A nanobody against a Neisseriaceae dCMP deaminase family protein

The target is a dCMP deaminase family protein from a Neisseriaceae bacterium.

Target sequence: MEYQQKWDQRLLDMAQFVSGWSKDPSTQVGAVIVDEDNRIVSVGYNGFAKKVKDCKNRLNNRDIKYKMIVHGEINAILFANKSTKGCTLYTYPFMPCSNCAPIIINSGIKRVVSYLDNNPRWTESFKLSTEQFSEAEVELILVERKKS

Starting nanobody, numbered sequentially along the chain: QVQLQESGGGLVQAGGSLRLSCAASERSDSILVTGWFRQGPGKEREFAAAISFPFGFTYYADSVKGRFTISRDNDKNTVYLQMNSLKPDDTAVYYCAAALIFSTTLYYLAEAYDYWGQGTQVTVSS

In silico complex, binder last:
């Protein structure tokens, strides 16, 4: 537990670093996928699909943005250059939503690690994600952010 | 650091009810799971119930499901175990435990809990 907790923190820090690459003006999401040896398989961040124009008009219009954006964890799965079966997914700043959970399950990821988020806007989505992960025997680990 | 105090134990006849309480004596803002474990005479300690503070999920051992209900009072930082339809086999010392990490797969393992109470005796007579 202590050895893996150290690696979990390192890889959450990396997911935070990757999140800074997102152009999303409101929510910047980073994702890191590692194998069972903690070797990096892929990274991803939320954004529009490759070659789709991500201009400010689209990014600042929530109705358009939400319909066009690809979530960081989904990009990490799609950009992996090998199978994600048995891998661990790290996400920042919060856990995957209920629409992403089934995709993560079907990708063969067996462990998901993220920070706890108490934003009431997402509570039902995160509850549904947790239920899906639990039923599919995907481990979900939530840790508290350190306050400085 | 965090100290947990159980209360509400005692002697009750079979078929009766008791409510156990678990209160944190200091800050509890880091606690993500509170669990109840029990140890009967000559038995190993076993998981009974847990509640997560993210999303309010509840978990129960098969031996208590339908008879025990775990709940919390957000205003008092207190977790309750309501024990109904008690049987002599429920006789045990009941321990409250708290974890700083939420896990969907480790809630029943004593090793996943960071802080422990001193225990409260529950005795169910026939």
């Amino acid at each position: 537990m202590e050895y893996q907790q150290k690696w979990d923190q390192r890889l959450l820090d990396m997911a935070q670093f990757v999140s800074g690459w997102s152009k999303d003006p409101s929510t910047q999401v980073g994702a890191v996928i590692v194998d069972e040896d903690n070797r990096i398989v892929s990274v991803g961040y939320n954004g529009f699909a490759k070659k789709v124009k991500d201009c400010k008009n689209r990014l600042n219009n929530r109705d358009i943005k939400y319909k066009m954006i690809v979530h960081g964890e989904i990009n990490a799965i799609l950009f992996a250059n090998k199978s994600t079966k048995g891998c661990t997914l790290y996400t920042y700043p919060f856990m995957p939503c209920s629409n992403c959970a089934p995709i993560i399950i079907n990708s063969g990821i067996k462990r998901v690690v993220s920070y706890l988020d108490n934003n009431p806007r997402w509570t039902e989505s995160f509850k549904l994600s947790t239920e899906q992960f639990s039923e599919a025997e995907v481990e979900l680990i939530l840790v508290e952010r350190k306050k400085s | 650091q965090v100290q947990l105090q159980e209360s509400g134990g005692g002697l009750v006849q079979a078929g009766g009810s008791l409510r156990l309480s678990c209160a944190a004596s200091e800050r509890s803002d880091s606690i993500l799971v509170t669990g109840w474990f029990r140890q009967g005479p000559g038995k190993e300690r076993e998981f009974a119930a847990a509640i997560s503070f993210p999303f309010g999920f509840t978990y129960y051992a098969d031996s208590v499901k339908g008879r025990f209900t775990i709940s919390r009072d957000n205003d008092k930082n207190t977790v309750y175990l309501q024990m109904n339809s008690l049987k002599p086999d429920d006789t045990a010392v009941y321990y409250c435990a708290a974890a700083l990490i939420f896990s969907t797969t480790l809630y029943y393992l004593a090793e996943a809990y960071d802080y422990w109470g001193q225990g409260t005796q529950v005795t169910v007579s026939s």

Nothing here was measured: all structures and effects on binding are a model's predictions.

The first mutant, Thr104→Leu in the binder's CDR3, is predicted to bind far better than the starting design. Threonine made hydrogen bonds to the backbone of target Leu140. Leucine keeps the backbone-to-backbone bond, adds a backbone hydrogen bond to Glu139, and packs against Leu140 and the helical residues Thr130, Phe133 and Ser134. It appears to fill a largely nonpolar pocket between the target's helix and strand. This mutant becomes the running best.

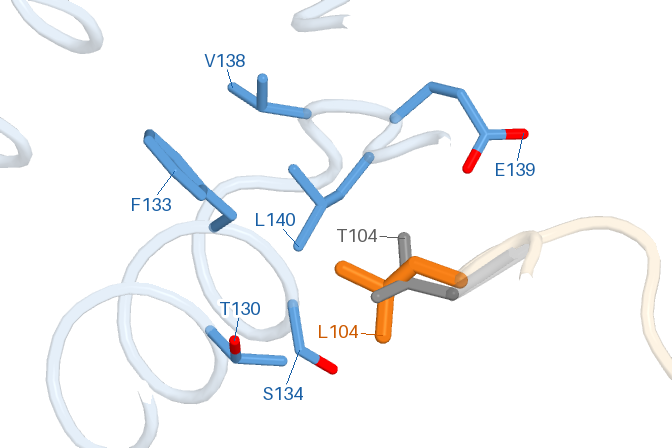
Thr104→Leu beside target Thr130, Phe133, Ser134 and Leu140, with the old side chain gray, the new one orange and target residues blue. Each close-up shows one of several predicted models, with close polar atoms joined by dashes; only those that persist from model to model count as bonds in the text.

Thr105→Arg/Ala112→Thr, both in CDR3, outperforms the running best in silico. Arginine gives up threonine's side-chain hydrogen bond to target Glu139 but keeps the backbone bond and packing there, and reaches Glu137, packing against it and bonding to its backbone. A positive side chain plausibly suits this acidic stretch. Thr112 touches target Met1, where alanine had no steady contact. Either substitution could explain the gain, and both are carried forward.

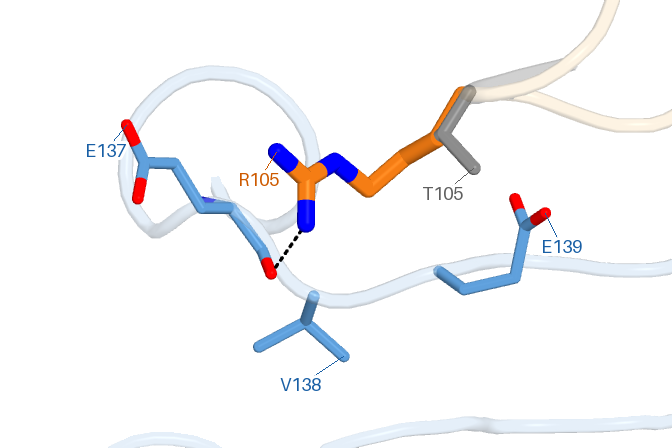
Thr105→Arg with target Glu137, Val138 and Glu139.

Leu104→Gly is predicted to bind far worse. The backbone hydrogen bonds to target Glu139 and Leu140 survive, but all the packing at this position disappears. Backbone pairing alone seems insufficient, and glycine may also loosen the loop.

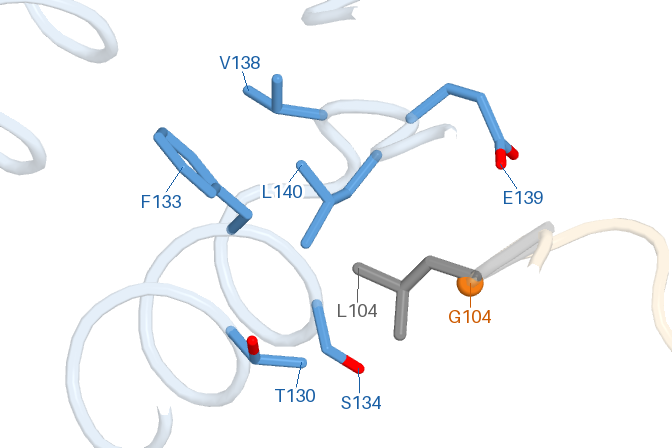
Leu104→Gly with target Thr130, Phe133, Ser134 and Leu140.

Ile101→Met/Leu104→Thr ranks far lower than the running best. In CDR3, Ile101 rested against target Gln5 and Val143, whereas the unbranched methionine lies on Ile141 instead. Thr104 regains its bond to the Leu140 backbone but loses leucine's packing and the bond to Glu139. This pair alone cannot show how the cost divides.

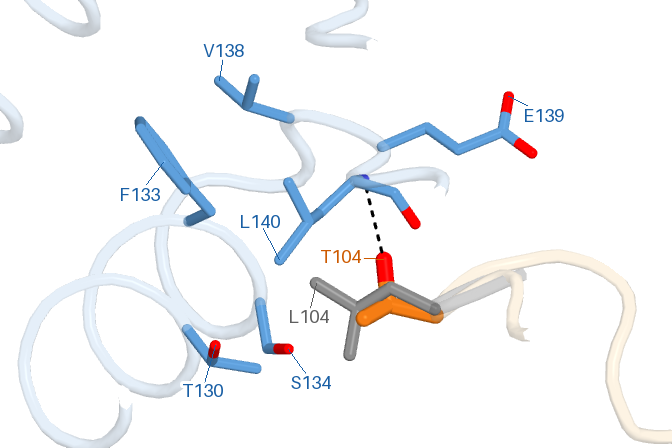
Leu104→Thr with target Thr130, Phe133, Ser134 and Leu140.

Leu104→Phe/Leu106→Ile is strongly disfavored by the calculation. The model cannot place the binder reliably, so there are no new contacts to read. A rigid aromatic ring may be too bulky for the pocket that held Leu104. However, Leu106, which only grazes target Glu139, changes too, and a beta-branched residue there could strain CDR3.

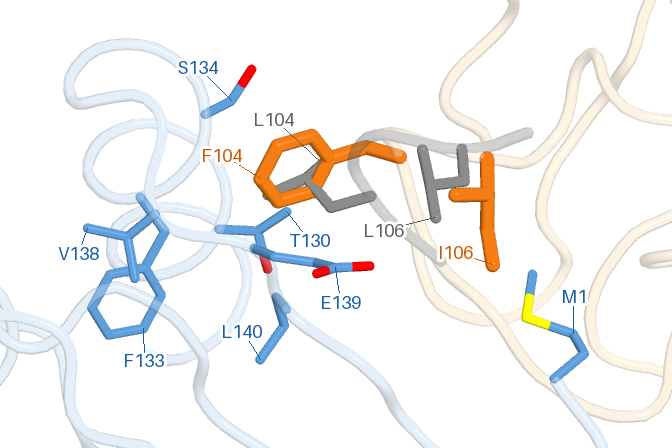
Leu104→Phe/Leu106→Ile with target Met1, Thr130, Phe133, Ser134, Glu139 and Leu140.

Leu106→Pro is computed to be highly unfavorable, again with no dependable binding geometry. Since leucine here hardly meets the target, lost packing is an unlikely cause. Proline restricts the backbone and lacks an amide hydrogen, so it probably distorts the neighboring segment that pairs with the target's strand.

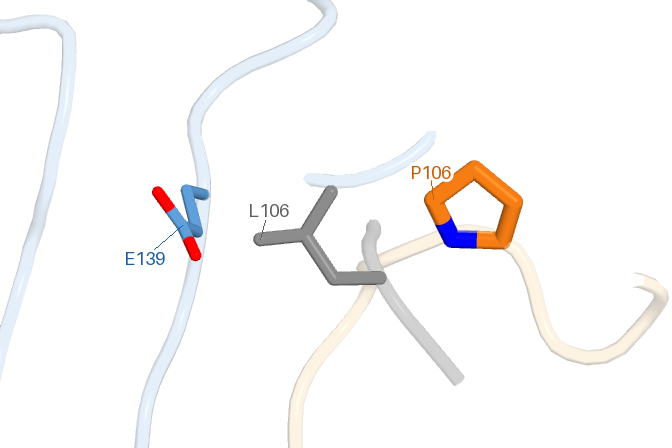
Leu106→Pro with target Glu139.

Phe102→Trp/Arg105→Ile underperforms in silico by a wide margin. The larger ring at CDR3 position 102 keeps the packing and backbone bond with target Leu142, but trades Leu140 for Thr130. Ile105 stays on Glu139 and loses both interactions with Glu137. A displaced ring and an uncharged side chain beside two glutamates are both plausible costs, and they cannot be separated here.

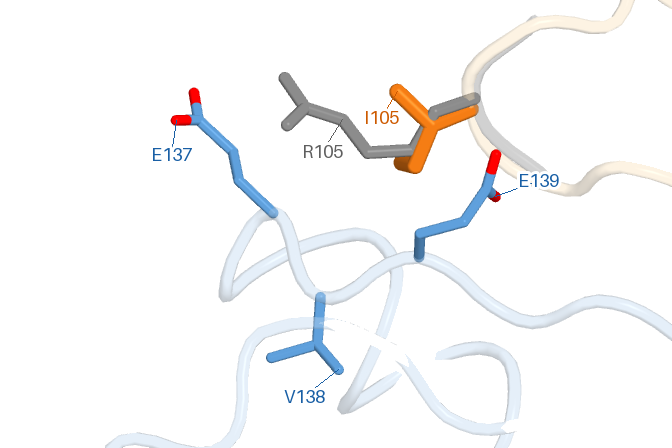
Arg105→Ile with target Glu137, Val138 and Glu139.

Phe53→Tyr/Leu104→Thr is predicted to bind worse. In CDR2, Phe53 touched target Leu116 and Asn118, while tyrosine keeps only Leu116. Thr104 again leaves the pocket without packing, and its neighbors suffer too: binder Phe102 loses target Leu140, and Arg105 loses its packing on Glu137 and its backbone bond to Glu139.

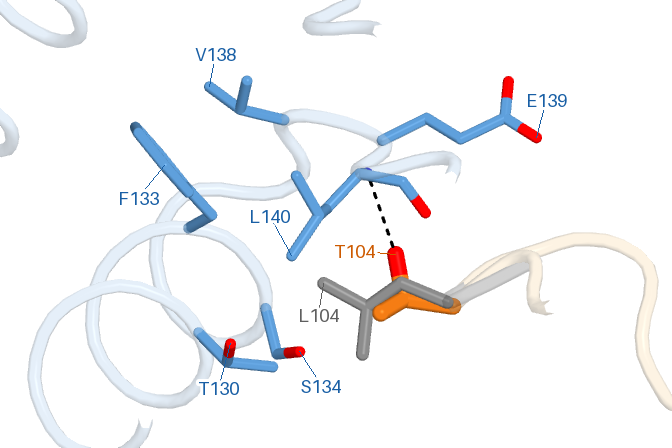
Leu104→Thr with target Thr130, Phe133, Ser134 and Leu140.

Phe57→Trp, in CDR2, ranks lower. Both rings lie against Lys127 and Thr130 on the target's helix, so the extra bulk gains no new partner. Meanwhile, binder Phe53, Pro54 and Phe102 lose contact with target Leu116, Leu142 and Leu140, respectively. Tryptophan may nudge the binder away from this nonpolar surface.

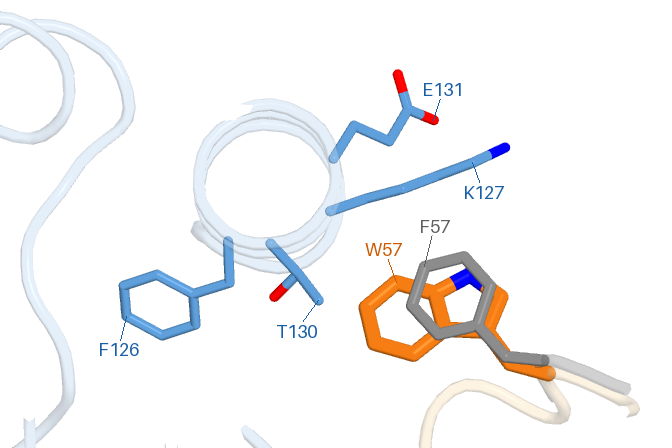
Phe57→Trp with target Phe126, Lys127, Thr130 and Glu131.

Leu104→Thr on its own is predicted to bind far worse. The pocket packing vanishes, and binder Phe102 and Arg105 lose the same contacts as before, suggesting that leucine also helps seat its neighbors. This substitution is enough to account for the large drop seen alongside Met101. The drop alongside Tyr53 was milder, which the contacts do not explain.

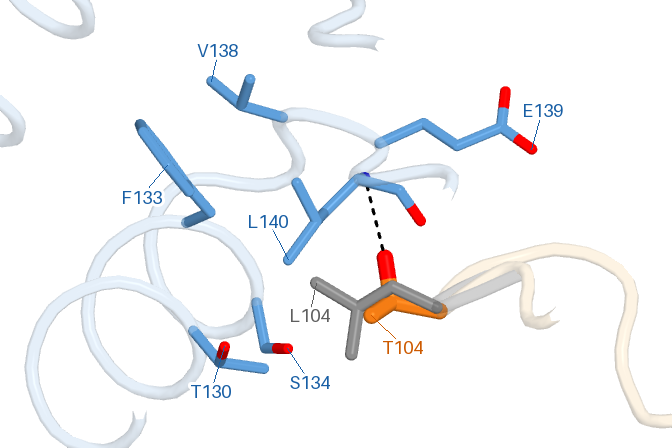
Leu104→Thr with target Thr130, Phe133, Ser134 and Leu140.

Ser30→Thr/Phe102→Ala is computed to be very unfavorable, and the model finds no convincing placement for the binder. Ser30, in CDR1, only brushed target Glu144, whereas Phe102 covered Leu140 and Leu142. Removing that ring from two nonpolar strand residues is the likelier cause, although neither substitution is tested alone.

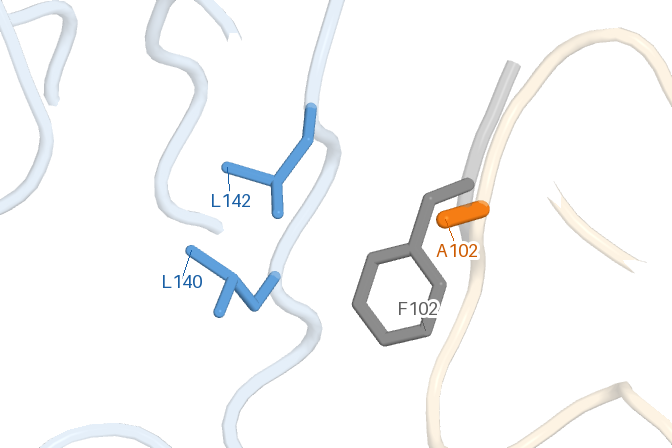
Phe102→Ala with target Leu140 and Leu142.

Ser52→Asp/Leu106→Gly is favored by the calculation. CDR2 position 52 has no steady target contact before or after, and position 106 still only skims Glu139. Elsewhere, binder Phe55 gains packing on target Thr130 and Leu142, while Pro54 loses Leu142. The benefit seems indirect: aspartate might reshape CDR2, or glycine might let CDR3 turn more easily, which would fit the result with proline. Both substitutions join the running best.

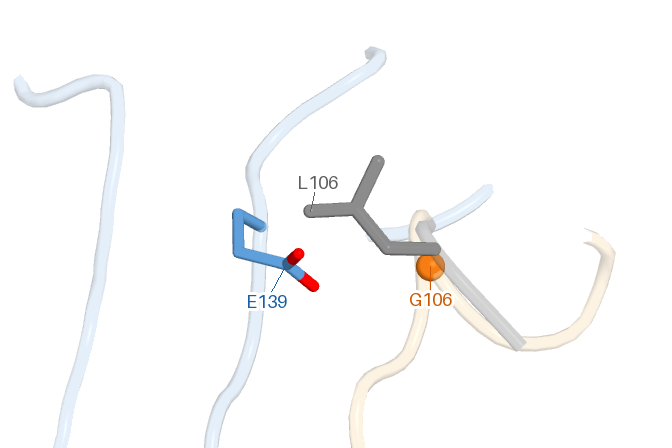
Leu106→Gly with target Glu139.

Leu104→Val underperforms the new running best in silico. Valine keeps both backbone hydrogen bonds and packs against target Ser134, Glu139 and Leu140, but no longer reaches Thr130 or Phe133. It is nonpolar yet apparently too short to fill the pocket. Binder Phe102 picks up Thr130 and Arg105 bonds to the Glu137 backbone, without making up the difference.

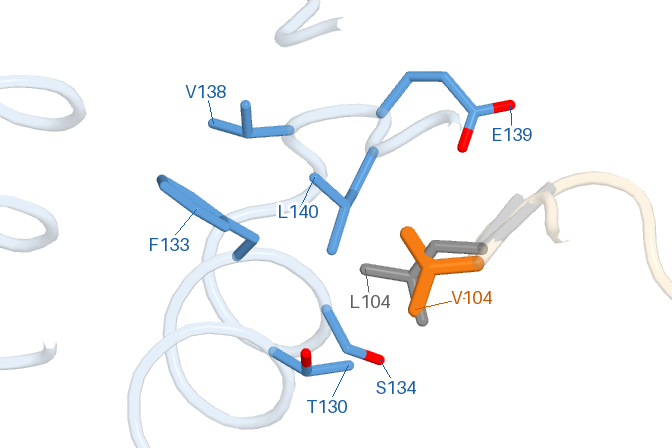
Leu104→Val with target Thr130, Phe133, Ser134, Glu139 and Leu140.

Leu104→Lys ranks far lower, with no trustworthy model of the complex. Lysine is long enough to reach where leucine did, but it would bring a charge beside target Phe133 and Leu140. Stripping water from that charge is probably too costly, despite the glutamates nearby.

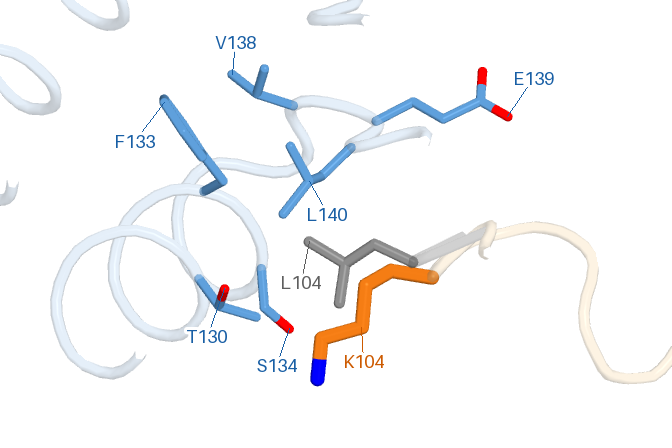
Leu104→Lys with target Thr130, Phe133, Ser134 and Leu140.

Ile101→Tyr is predicted to bind worse. Tyrosine touches the same target residues as isoleucine, Gln5 and Val143, but binder Leu32, Phe55 and Phe57 lose contact with target Glu144, Thr130 and Glu131, respectively. As with Trp57, a larger side chain seems to keep its local partners while shifting the rest of the interface.

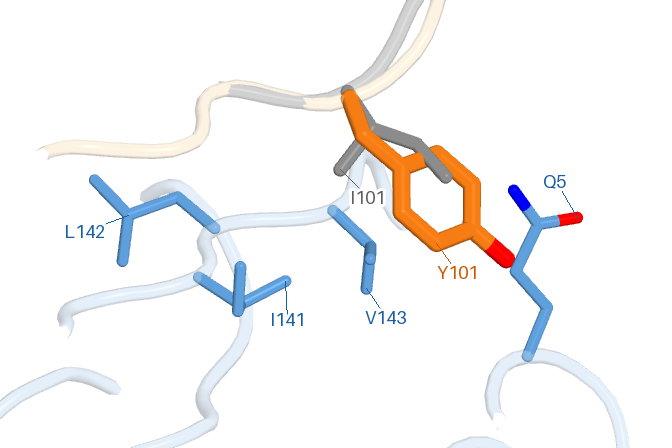
Ile101→Tyr with target Gln5, Ile141, Leu142 and Val143.

The best design overall carries Ser52→Asp/Thr104→Leu/Thr105→Arg/Leu106→Gly/Ala112→Thr. It is predicted to bind far better than the starting nanobody, and its interface is modelled with confidence.

Final sequence: QVQLQESGGGLVQAGGSLRLSCAASERSDSILVTGWFRQGPGKEREFAAAIDFPFGFTYYADSVKGRFTISRDNDKNTVYLQMNSLKPDDTAVYYCAAALIFSLRGYYLAETYDYWGQGTQVTVSS

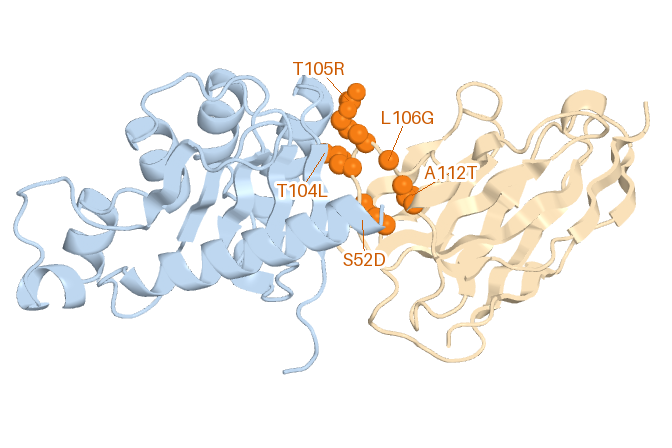
The whole final complex, with the target pale blue, the binder pale orange and the side chains that differ from the start as orange spheres.

For this target, the predictions favor a CDR3 that pairs its backbone with the strand from Glu139 to Leu142 and sets well-fitted nonpolar side chains beside it. The clearest preference is for leucine at binder position 104, in the pocket formed by target Thr130, Phe133, Ser134 and Leu140. They also favor keeping Ile101 against Gln5 and Val143, and CDR2's Phe55 and Phe57 against the helix around Lys127 and Thr130.

The evidence is softer where substitutions came only in pairs. It points to phenylalanine at binder position 102 over target Leu140 and Leu142, arginine at 105 along Glu137 to Glu139, and a flexible glycine at 106. Asp52 and Thr112 are retained without separate evidence of their value.

The predictions disfavor short, polar or charged residues at 104, and possibly aromatic ones, along with proline at 106 and larger rings at 57 and 101. A side chain does best in these models when it fills its own site and leaves its neighbors' contacts intact.